Student: Which surface of the target, dihydroneopterin aldolase from Azospirillaceae, does this nanobody cover? Both chains are numbered sequentially, without an antibody numbering scheme.

Target: MNDQNLRILIKQVAVDLPLGVPPAATPCLFSLTLETDITGPFLGDTDDLHITIDYSRIVRHILQVLPGQGPFADAATVAEAVLVYVTAFDERITGQHLWMQAGHLELERNWRRGT

Starting nanobody: QVQLQESGGGLVMTGGSLRLSCAVSGRLSSDSPMAWFRQAPGKEREFVSGMQRGDMIEYSADSVKDRFTISRDKTKNTVYLQMNSLKPEDTAVYYCAAAARPTDRLHVYPRDYDYWGQGTQVTVSS

Co-folded model of the target and the binder:
Amino acid sequence: MNDQNLRILIKQVAVDLPLGVPPAATPCLFSLTLETDITGPFLGDTDDLHITIDYSRIVRHILQVLPGQGPFADAATVAEAVLVYVTAFDERITGQHLWMQAGHLELERNWRRGT
Amino acid sequence: QVQLQESGGGLVMTGGSLRLSCAVSGRLSSDSPMAWFRQAPGKEREFVSGMQRGDMIEYSADSVKDRFTISRDKTKNTVYLQMNSLKPEDTAVYYCAAAARPTDRLHVYPRDYDYWGQGTQVTVSS
Repeated sequence: MNDQNLRILIKQVAVDLPLGVPPAATPCLFSLTLETDITGPFLGDTDDLHITIDYSRIVRHILQVLPGQGPFADAATVAEAVLVYVTAFDERITGQHLWMQAGHLELERNWRRGT
Repeated sequence: QVQLQESGGGLVMTGGSLRLSCAVSGRLSSDSPMAWFRQAPGKEREFVSGMQRGDMIEYSADSVKDRFTISRDKTKNTVYLQMNSLKPEDTAVYYCAAAARPTDRLHVYPRDYDYWGQGTQVTVSS
């Protein structure tokens, strides 16, 4: 039986964040790829929400919580805040790729649960 | 009534590509979950790839995550599955599915979906 781990893409979440010194409202765009150890086969009739990741809470955090955690010195500081949040969100997340744009600046971060 | 009709299946060589289409008729919100499932002979129907909240959320089984891409054309009310680097183990009947109601959780089980197409055969030869 082949185990099927879920991979989740959250694409192009847009939010203005207070970046820089002095802080300025900066349009930011986030895309996340989450590797998980949530496995199939998804064949039963279970409806337990603990089986899957509640991605809506991640999206709401970026849209509604992250702006209040500012101001942020730079884009790298924002990326770290998101990375830390998502890493702690659910232990079943085993890897994360973050792509971010802040104004014209792009950056990426990768994380894997320890070796 | 919502109806789903798949097309684009066929015979393809290992390493080849196919694009499956799922035409949606009837009233279905663009935010409703939609997914592709597949069923190989003697196996149960398994999740392949899905999308929710329009095209913001995509999720895929690990076995296809770098090879298959789900997408949507809102103007044609059509959902696609682009399948690249096909392997013999991808041989199956592929089904398009849609849920009537959005949710905050990923829909990965067949019972999460209310509407189903008739399926289209994909055969990958050596």

Tutor: It covers an exposed strand near the target's N-terminus, the helix carrying Tyr55, and the loop leading into that helix. The binder's CDR2 and adjoining framework pair with the strand, while CDR3 lies over the loop and helix. All structures and binding effects here are computed, not measured.

Student: The first trial makes Gln52Arg and Leu106Gly in the binder. Gln52 hydrogen-bonds to target Tyr55, and Leu106 rests against target Ile8, Thr52 and Tyr55. What happens?

Tutor: Predicted affinity is far lower, and the start remains the running best. No reliable pose emerges. Disturbing both partners of Tyr55 may be responsible, but their effects cannot be separated.

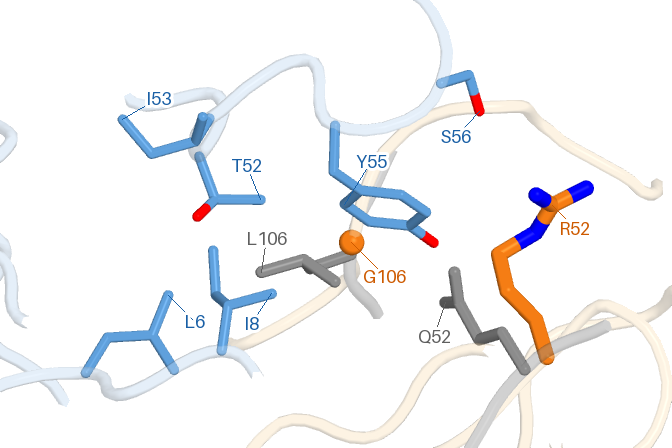
Leu106Gly and Gln52Arg near target Ile8, Thr52 and Tyr55, with old side chains gray, new ones orange and target residues blue. In every panel, a dashed line is a polar contact in that particular model; the text goes by what most predictions agree on, which may be fewer bonds.

Student: What about Glu58Pro with Tyr59His? Glu58 pairs its backbone with target Leu9 and forms a salt bridge with target Lys11, while Tyr59 contacts target Ile8.

Tutor: The pair is predicted to be very harmful and is dropped. The binder's placement becomes uncertain. Proline lacks both a backbone NH and a charge, so it could disrupt the strand pairing and salt bridge, though histidine may contribute.

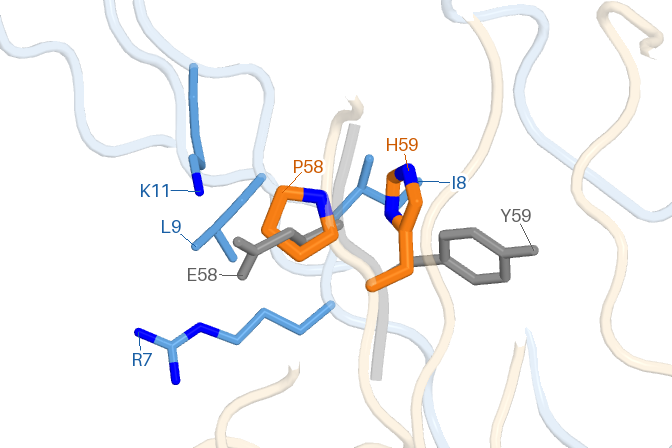
Glu58Pro and Tyr59His, laid onto the earlier design's pose, beside target Ile8, Leu9 and Lys11.

Student: Tyr109 in CDR3 lies against target Phe42, Thr46 and Ile51. How does Tyr109Ser fare?

Tutor: It is predicted to bind better and becomes the running best. Serine only grazes target Phe42, Leu43 and Gly44, and binder Met56 loses contact with target Val59. The contacts don't explain the gain.

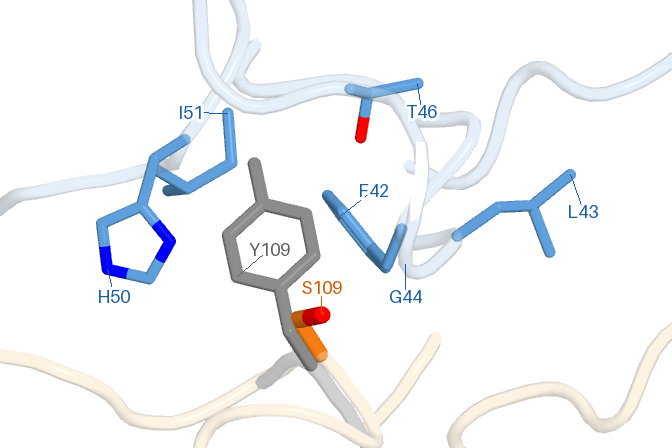
Tyr109Ser with target Phe42, Leu43, Gly44, Thr46 and Ile51.

Student: And His107Ala with Asp112His, where neither original residue has a lasting target contact?

Tutor: Predicted affinity is about the same, so neither is kept. His112 settles against target Leu49, which Ala107 brushes. The binder gains hydrogen bonds to target Thr52 and Tyr55, but its Arg111 loses a salt bridge with target Asp47, perhaps cancelling the benefit.

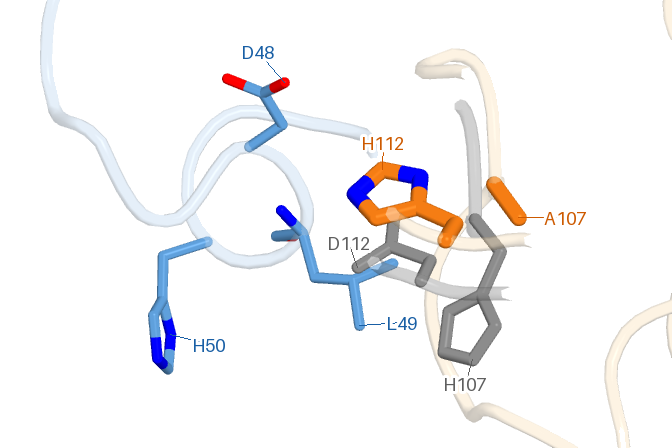
Asp112His and His107Ala near target Asp48, Leu49 and His50.

Student: Suppose His107Ala comes with Tyr59Val and Arg105Asn. Tyr59 contacts target Ile8, Arg105 skims target Thr52 and Tyr55, and His107 has no regular partner.

Tutor: The modelled interface improves, and all three enter the running best. Val59 meets target Leu6, Asn105 lightly touches target Leu49, Asp54 and Tyr55, and Ala107 stays free. Binder Glu58 shifts its packing from target Lys11 to Leu9, and Met56 regains target Val59. Valine favors strands and may fit more neatly, but no substitution earns individual credit.

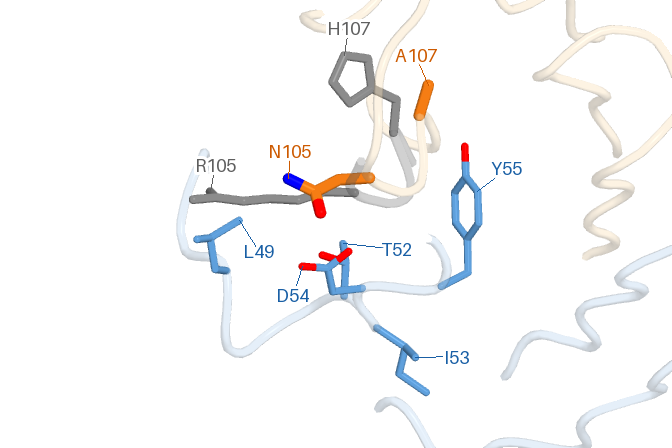
Arg105Asn and His107Ala near target Leu49, Thr52, Asp54 and Tyr55.

Student: How about Met56Glu, Thr103Ile and Asp104His? Met56 pairs with target Lys11 and touches target Val59. Thr103 makes a backbone hydrogen bond with target Tyr55, and Asp104 makes one with target Ser56, also packing there.

Tutor: Together they are expected to hurt, and are discarded. Glu56 keeps the pairing but loses target Val59, while Ile103 and His104 merely skim the helix. The lost hydrogen bonds there are a plausible cause.

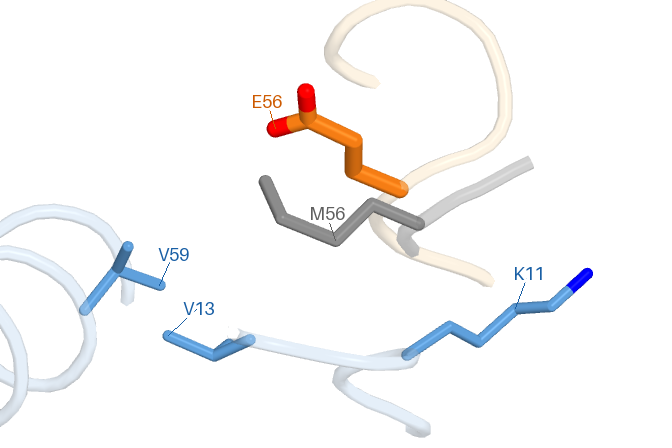
Met56Glu beside target Lys11, Val13 and Val59.

Student: Ile57 nestles against target Ile10 and Tyr55. What does Ile57Thr do?

Tutor: Predicted affinity is much lower, so isoleucine stays. Threonine reaches Tyr55 but not Ile10, and binder Glu58 stops packing against target Leu9. Since this substitution comes alone, it suggests that the space between strand and helix needs more hydrophobic bulk than the smaller, polar threonine supplies.

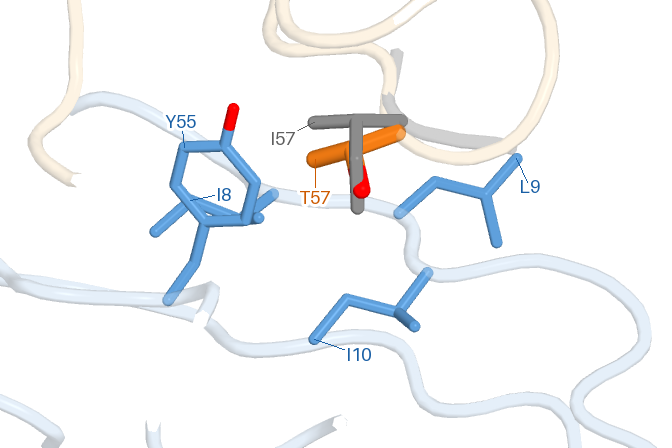
Ile57Thr with target Ile8, Leu9, Ile10 and Tyr55.

Student: Next come Gln52Lys, Asp55Glu and Val59Leu. Gln52 bonds to and leans on target Tyr55, Asp55 has a backbone hydrogen bond with target Lys11, and binder Val59 touches target Leu6.

Tutor: This variant is predicted to bind far worse and is set aside. Lys52 finds no stable partner, and Glu55 hardly reaches Lys11. Leu59 contacts target Leu6 and Ile8, but binder Leu106 loses Ile8. The missing hydrogen bonds probably matter, though the blame cannot be divided.

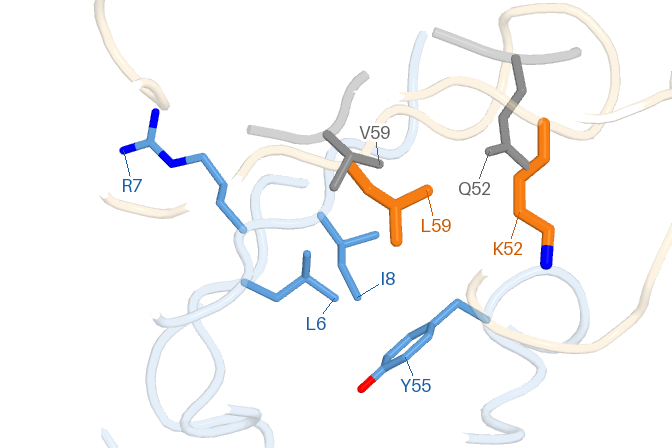
Val59Leu and Gln52Lys near target Leu6, Ile8 and Tyr55.

Student: What if Val59Leu accompanies Gln52Met and Asp104Met? The original residues engage target Leu6, Tyr55 and Ser56, respectively.

Tutor: The modelled interface deteriorates sharply, leaving the running best unchanged. Leu59 moves to target Ile8, Met52 only brushes Tyr55, and Met104 touches Ser56 without the hydrogen bond. This face of the helix may need polar partners, although Leu59, common to both trials, is also suspect.

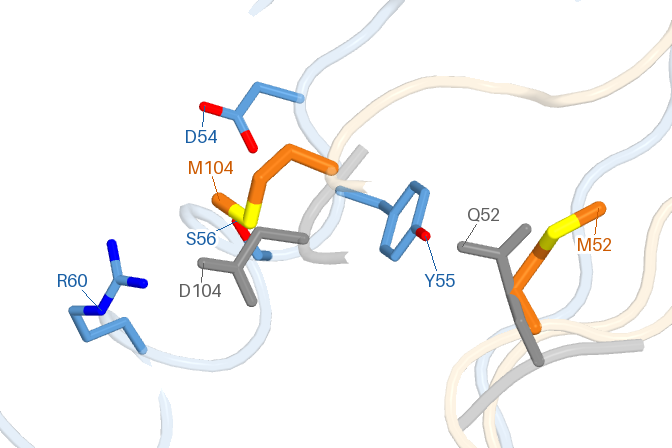
Asp104Met and Gln52Met near target Asp54, Tyr55, Ser56 and Arg60.

Student: Pro110 makes no persistent contact with the target. Does Pro110Gly matter?

Tutor: It is predicted to be harmless, with no gain, and is not adopted. Glycine also stays clear of the target, and binder Met56 slips off target Val59. A rigid proline seems unnecessary here.

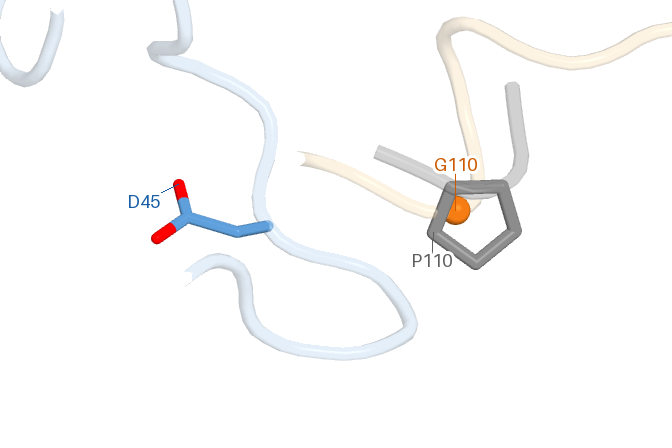
Pro110Gly near target Asp45.

Student: Then Gln52Glu with Leu106Ile? Gln52 bonds to target Tyr55, and Leu106 sits against target Ile8, Thr52 and Tyr55.

Tutor: Predicted affinity is essentially unchanged, and the running best stands. Glu52 preserves the hydrogen bond and packing, and Ile106 retains Ile8 and Tyr55, though some contacts elsewhere fade. Glutamate shares glutamine's shape and also accepts hydrogen bonds, which likely explains the tolerance.

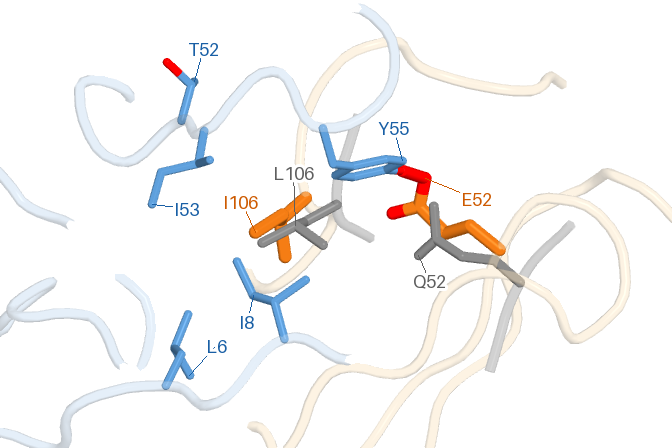
Leu106Ile and Gln52Glu beside target Ile8, Thr52 and Tyr55.

Student: Now Arg101Thr is combined with Asp112His. Neither starting residue touches the target consistently.

Tutor: The combination is predicted to be helpful and becomes the running best. Thr101 remains free, His112 lies against target Leu49, and the pose shifts. Binder Arg53 gains a hydrogen bond to target Ser56, although Arg53 and Asp104 now approach like charges on target Arg60 and Asp54, respectively. Removing an aspartate near the target's acidic loop may help, but Asp112His brought no predicted gain in its earlier pairing, so Thr101 or the changed background could matter.

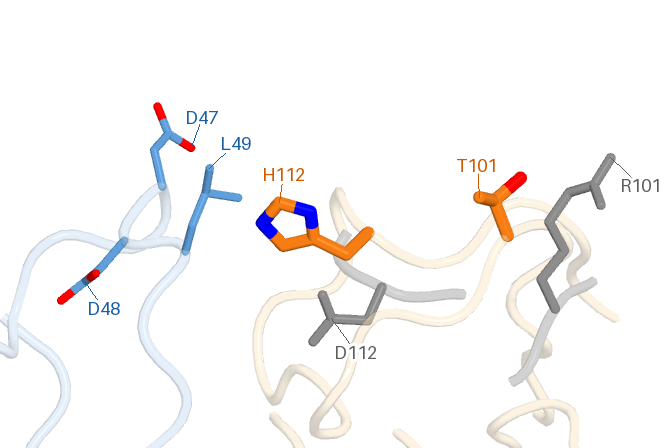
Asp112His and Arg101Thr near target Asp47, Asp48 and Leu49.

Student: What of Met56Pro and Ser109Arg? Met56 pairs its backbone with target Lys11, and Ser109 now has no settled contact.

Tutor: They are expected to hurt badly and are left out. Pro56 keeps the backbone bond and packs against Lys11, and Arg109 forms a salt bridge with target Asp3, but binder Arg53 loses target Ser56. The contacts hardly explain so large a drop; proline might strain CDR2, or arginine might be too bulky.

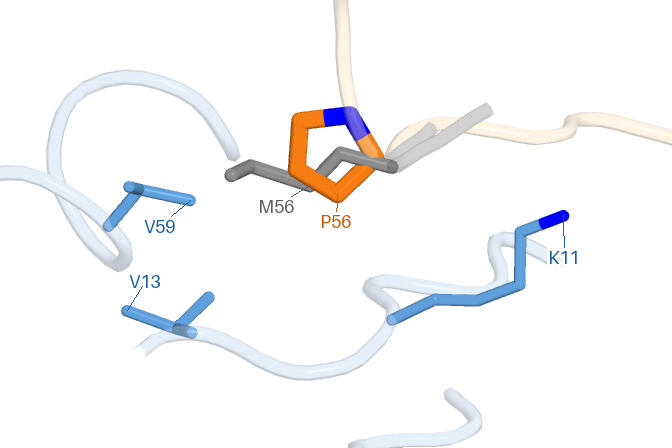
Met56Pro beside target Lys11, Val13 and Val59.

Student: Consider Gln52Pro, Val108Ser and His112Arg. Gln52 bonds to target Tyr55, Val108 grazes target Gln4, Leu6 and Ile51, and His112 rests on target Leu49.

Tutor: The variant is predicted to bind much worse and goes no further. Pro52 touches Tyr55 without bonding, Ser108 meets Leu6, and Arg112 leaves Leu49, only just reaching target Asp47. Binder Arg53 again loses target Ser56. The missing bond to Tyr55 fits the pattern at position 52, though it is not isolated here.

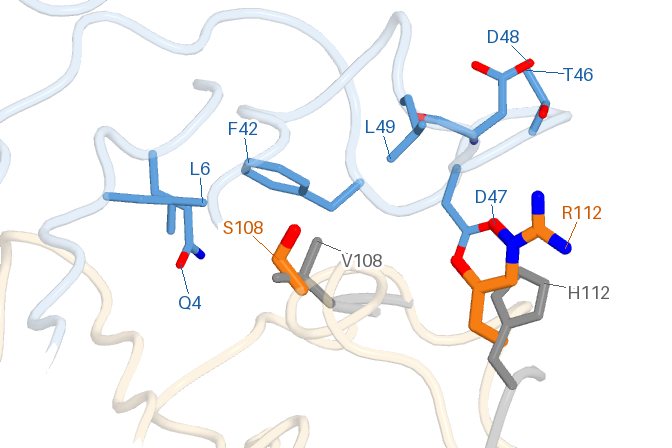
His112Arg and Val108Ser near target Gln4, Leu6, Asp47 and Leu49.

Student: Binder Val59 now contacts both Leu6 and Ile8 of the target. What about Val59Trp?

Tutor: The substitution is predicted to be very harmful, so valine remains. Tryptophan keeps only Ile8, the pose shifts, and binder Phe47 and Arg53 lose target Leu6 and Ser56, respectively. The site accommodated tyrosine earlier, but the larger double ring probably pushes the binder out of place.

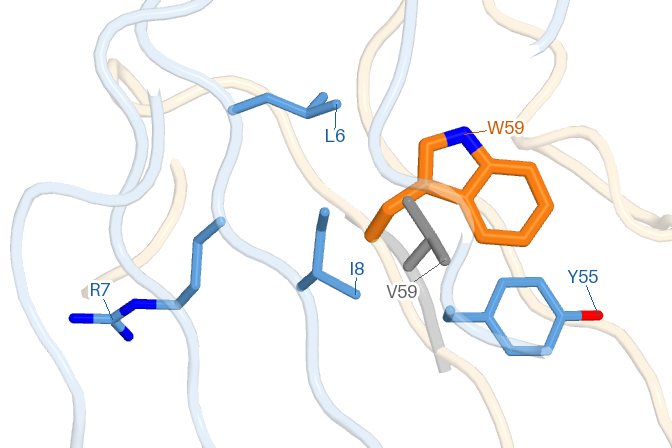
Val59Trp with target Leu6, Arg7, Ile8 and Tyr55.

Student: And Asn105Phe, Ala107Ser and Arg111Pro? Asn105 now hydrogen-bonds to target Asp54, Tyr55 and Ser56, Ala107 brushes target Ile51, and Arg111 forms a salt bridge with target Asp47.

Tutor: Predicted affinity is lower, and the running best holds. Phe105 lies against target Thr52, Ile53 and Asp54 without those bonds, Ser107 skims target His50, and Pro111 loses contact. Binder Asp104 also loses a salt bridge with target Arg60. The new packing apparently cannot replace these polar interactions.

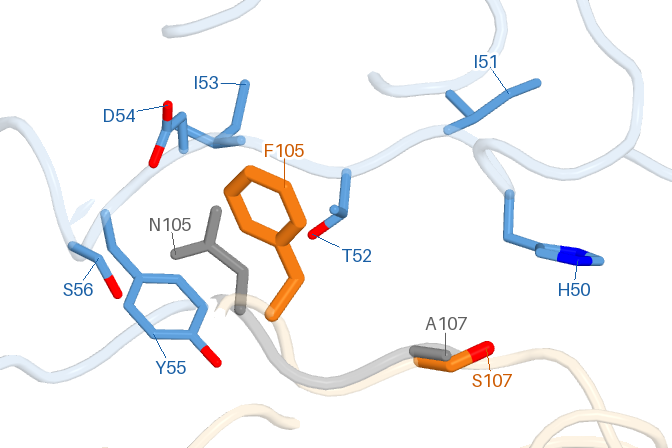
Asn105Phe and Ala107Ser along target His50 to Ser56.

Student: Which design comes out best overall?

Tutor: The one carrying Tyr59Val, Arg101Thr, Arg105Asn, His107Ala, Tyr109Ser and Asp112His. It is predicted to bind far better than the start, with a confidently modelled interface.

Final nanobody: QVQLQESGGGLVMTGGSLRLSCAVSGRLSSDSPMAWFRQAPGKEREFVSGMQRGDMIEVSADSVKDRFTISRDKTKNTVYLQMNSLKPEDTAVYYCAAAATPTDNLAVSPRHYDYWGQGTQVTVSS

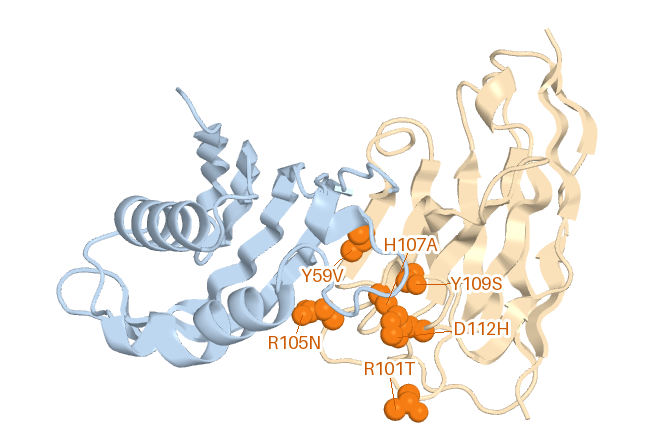
The whole final complex, with the target pale blue, the binder pale orange and side chains that differ from the start as orange spheres.

Student: So what does this target want from a binder?

Tutor: The predictions favor backbone pairing of binder positions 56, 58, 60 and 62 with target Lys11, Leu9, Arg7 and Asn5. Salt bridges flank it, from binder Glu58, Lys65 and Asp66 to target Lys11, Glu35 and Arg7, respectively. Position 57 needs a hydrophobic side chain such as isoleucine against target Ile10 and Tyr55, and a compact valine at 59 suits target Leu6 and Ile8.

At the helix, they favor polar partners: glutamine or glutamate at 52 for target Tyr55, aspartate at 104 for target Arg60, and asparagine at 105 for target Asp54 to Ser56. Binder Arg111 and His112 meet the loop at target Asp47 and Leu49, and serine is preferred to tyrosine at 109.

The clearest things to avoid are threonine at 57 and tryptophan at 59. Prolines in CDR2 and residues at 52 that lose the bond to target Tyr55 also look risky, though that evidence comes only from combined substitutions.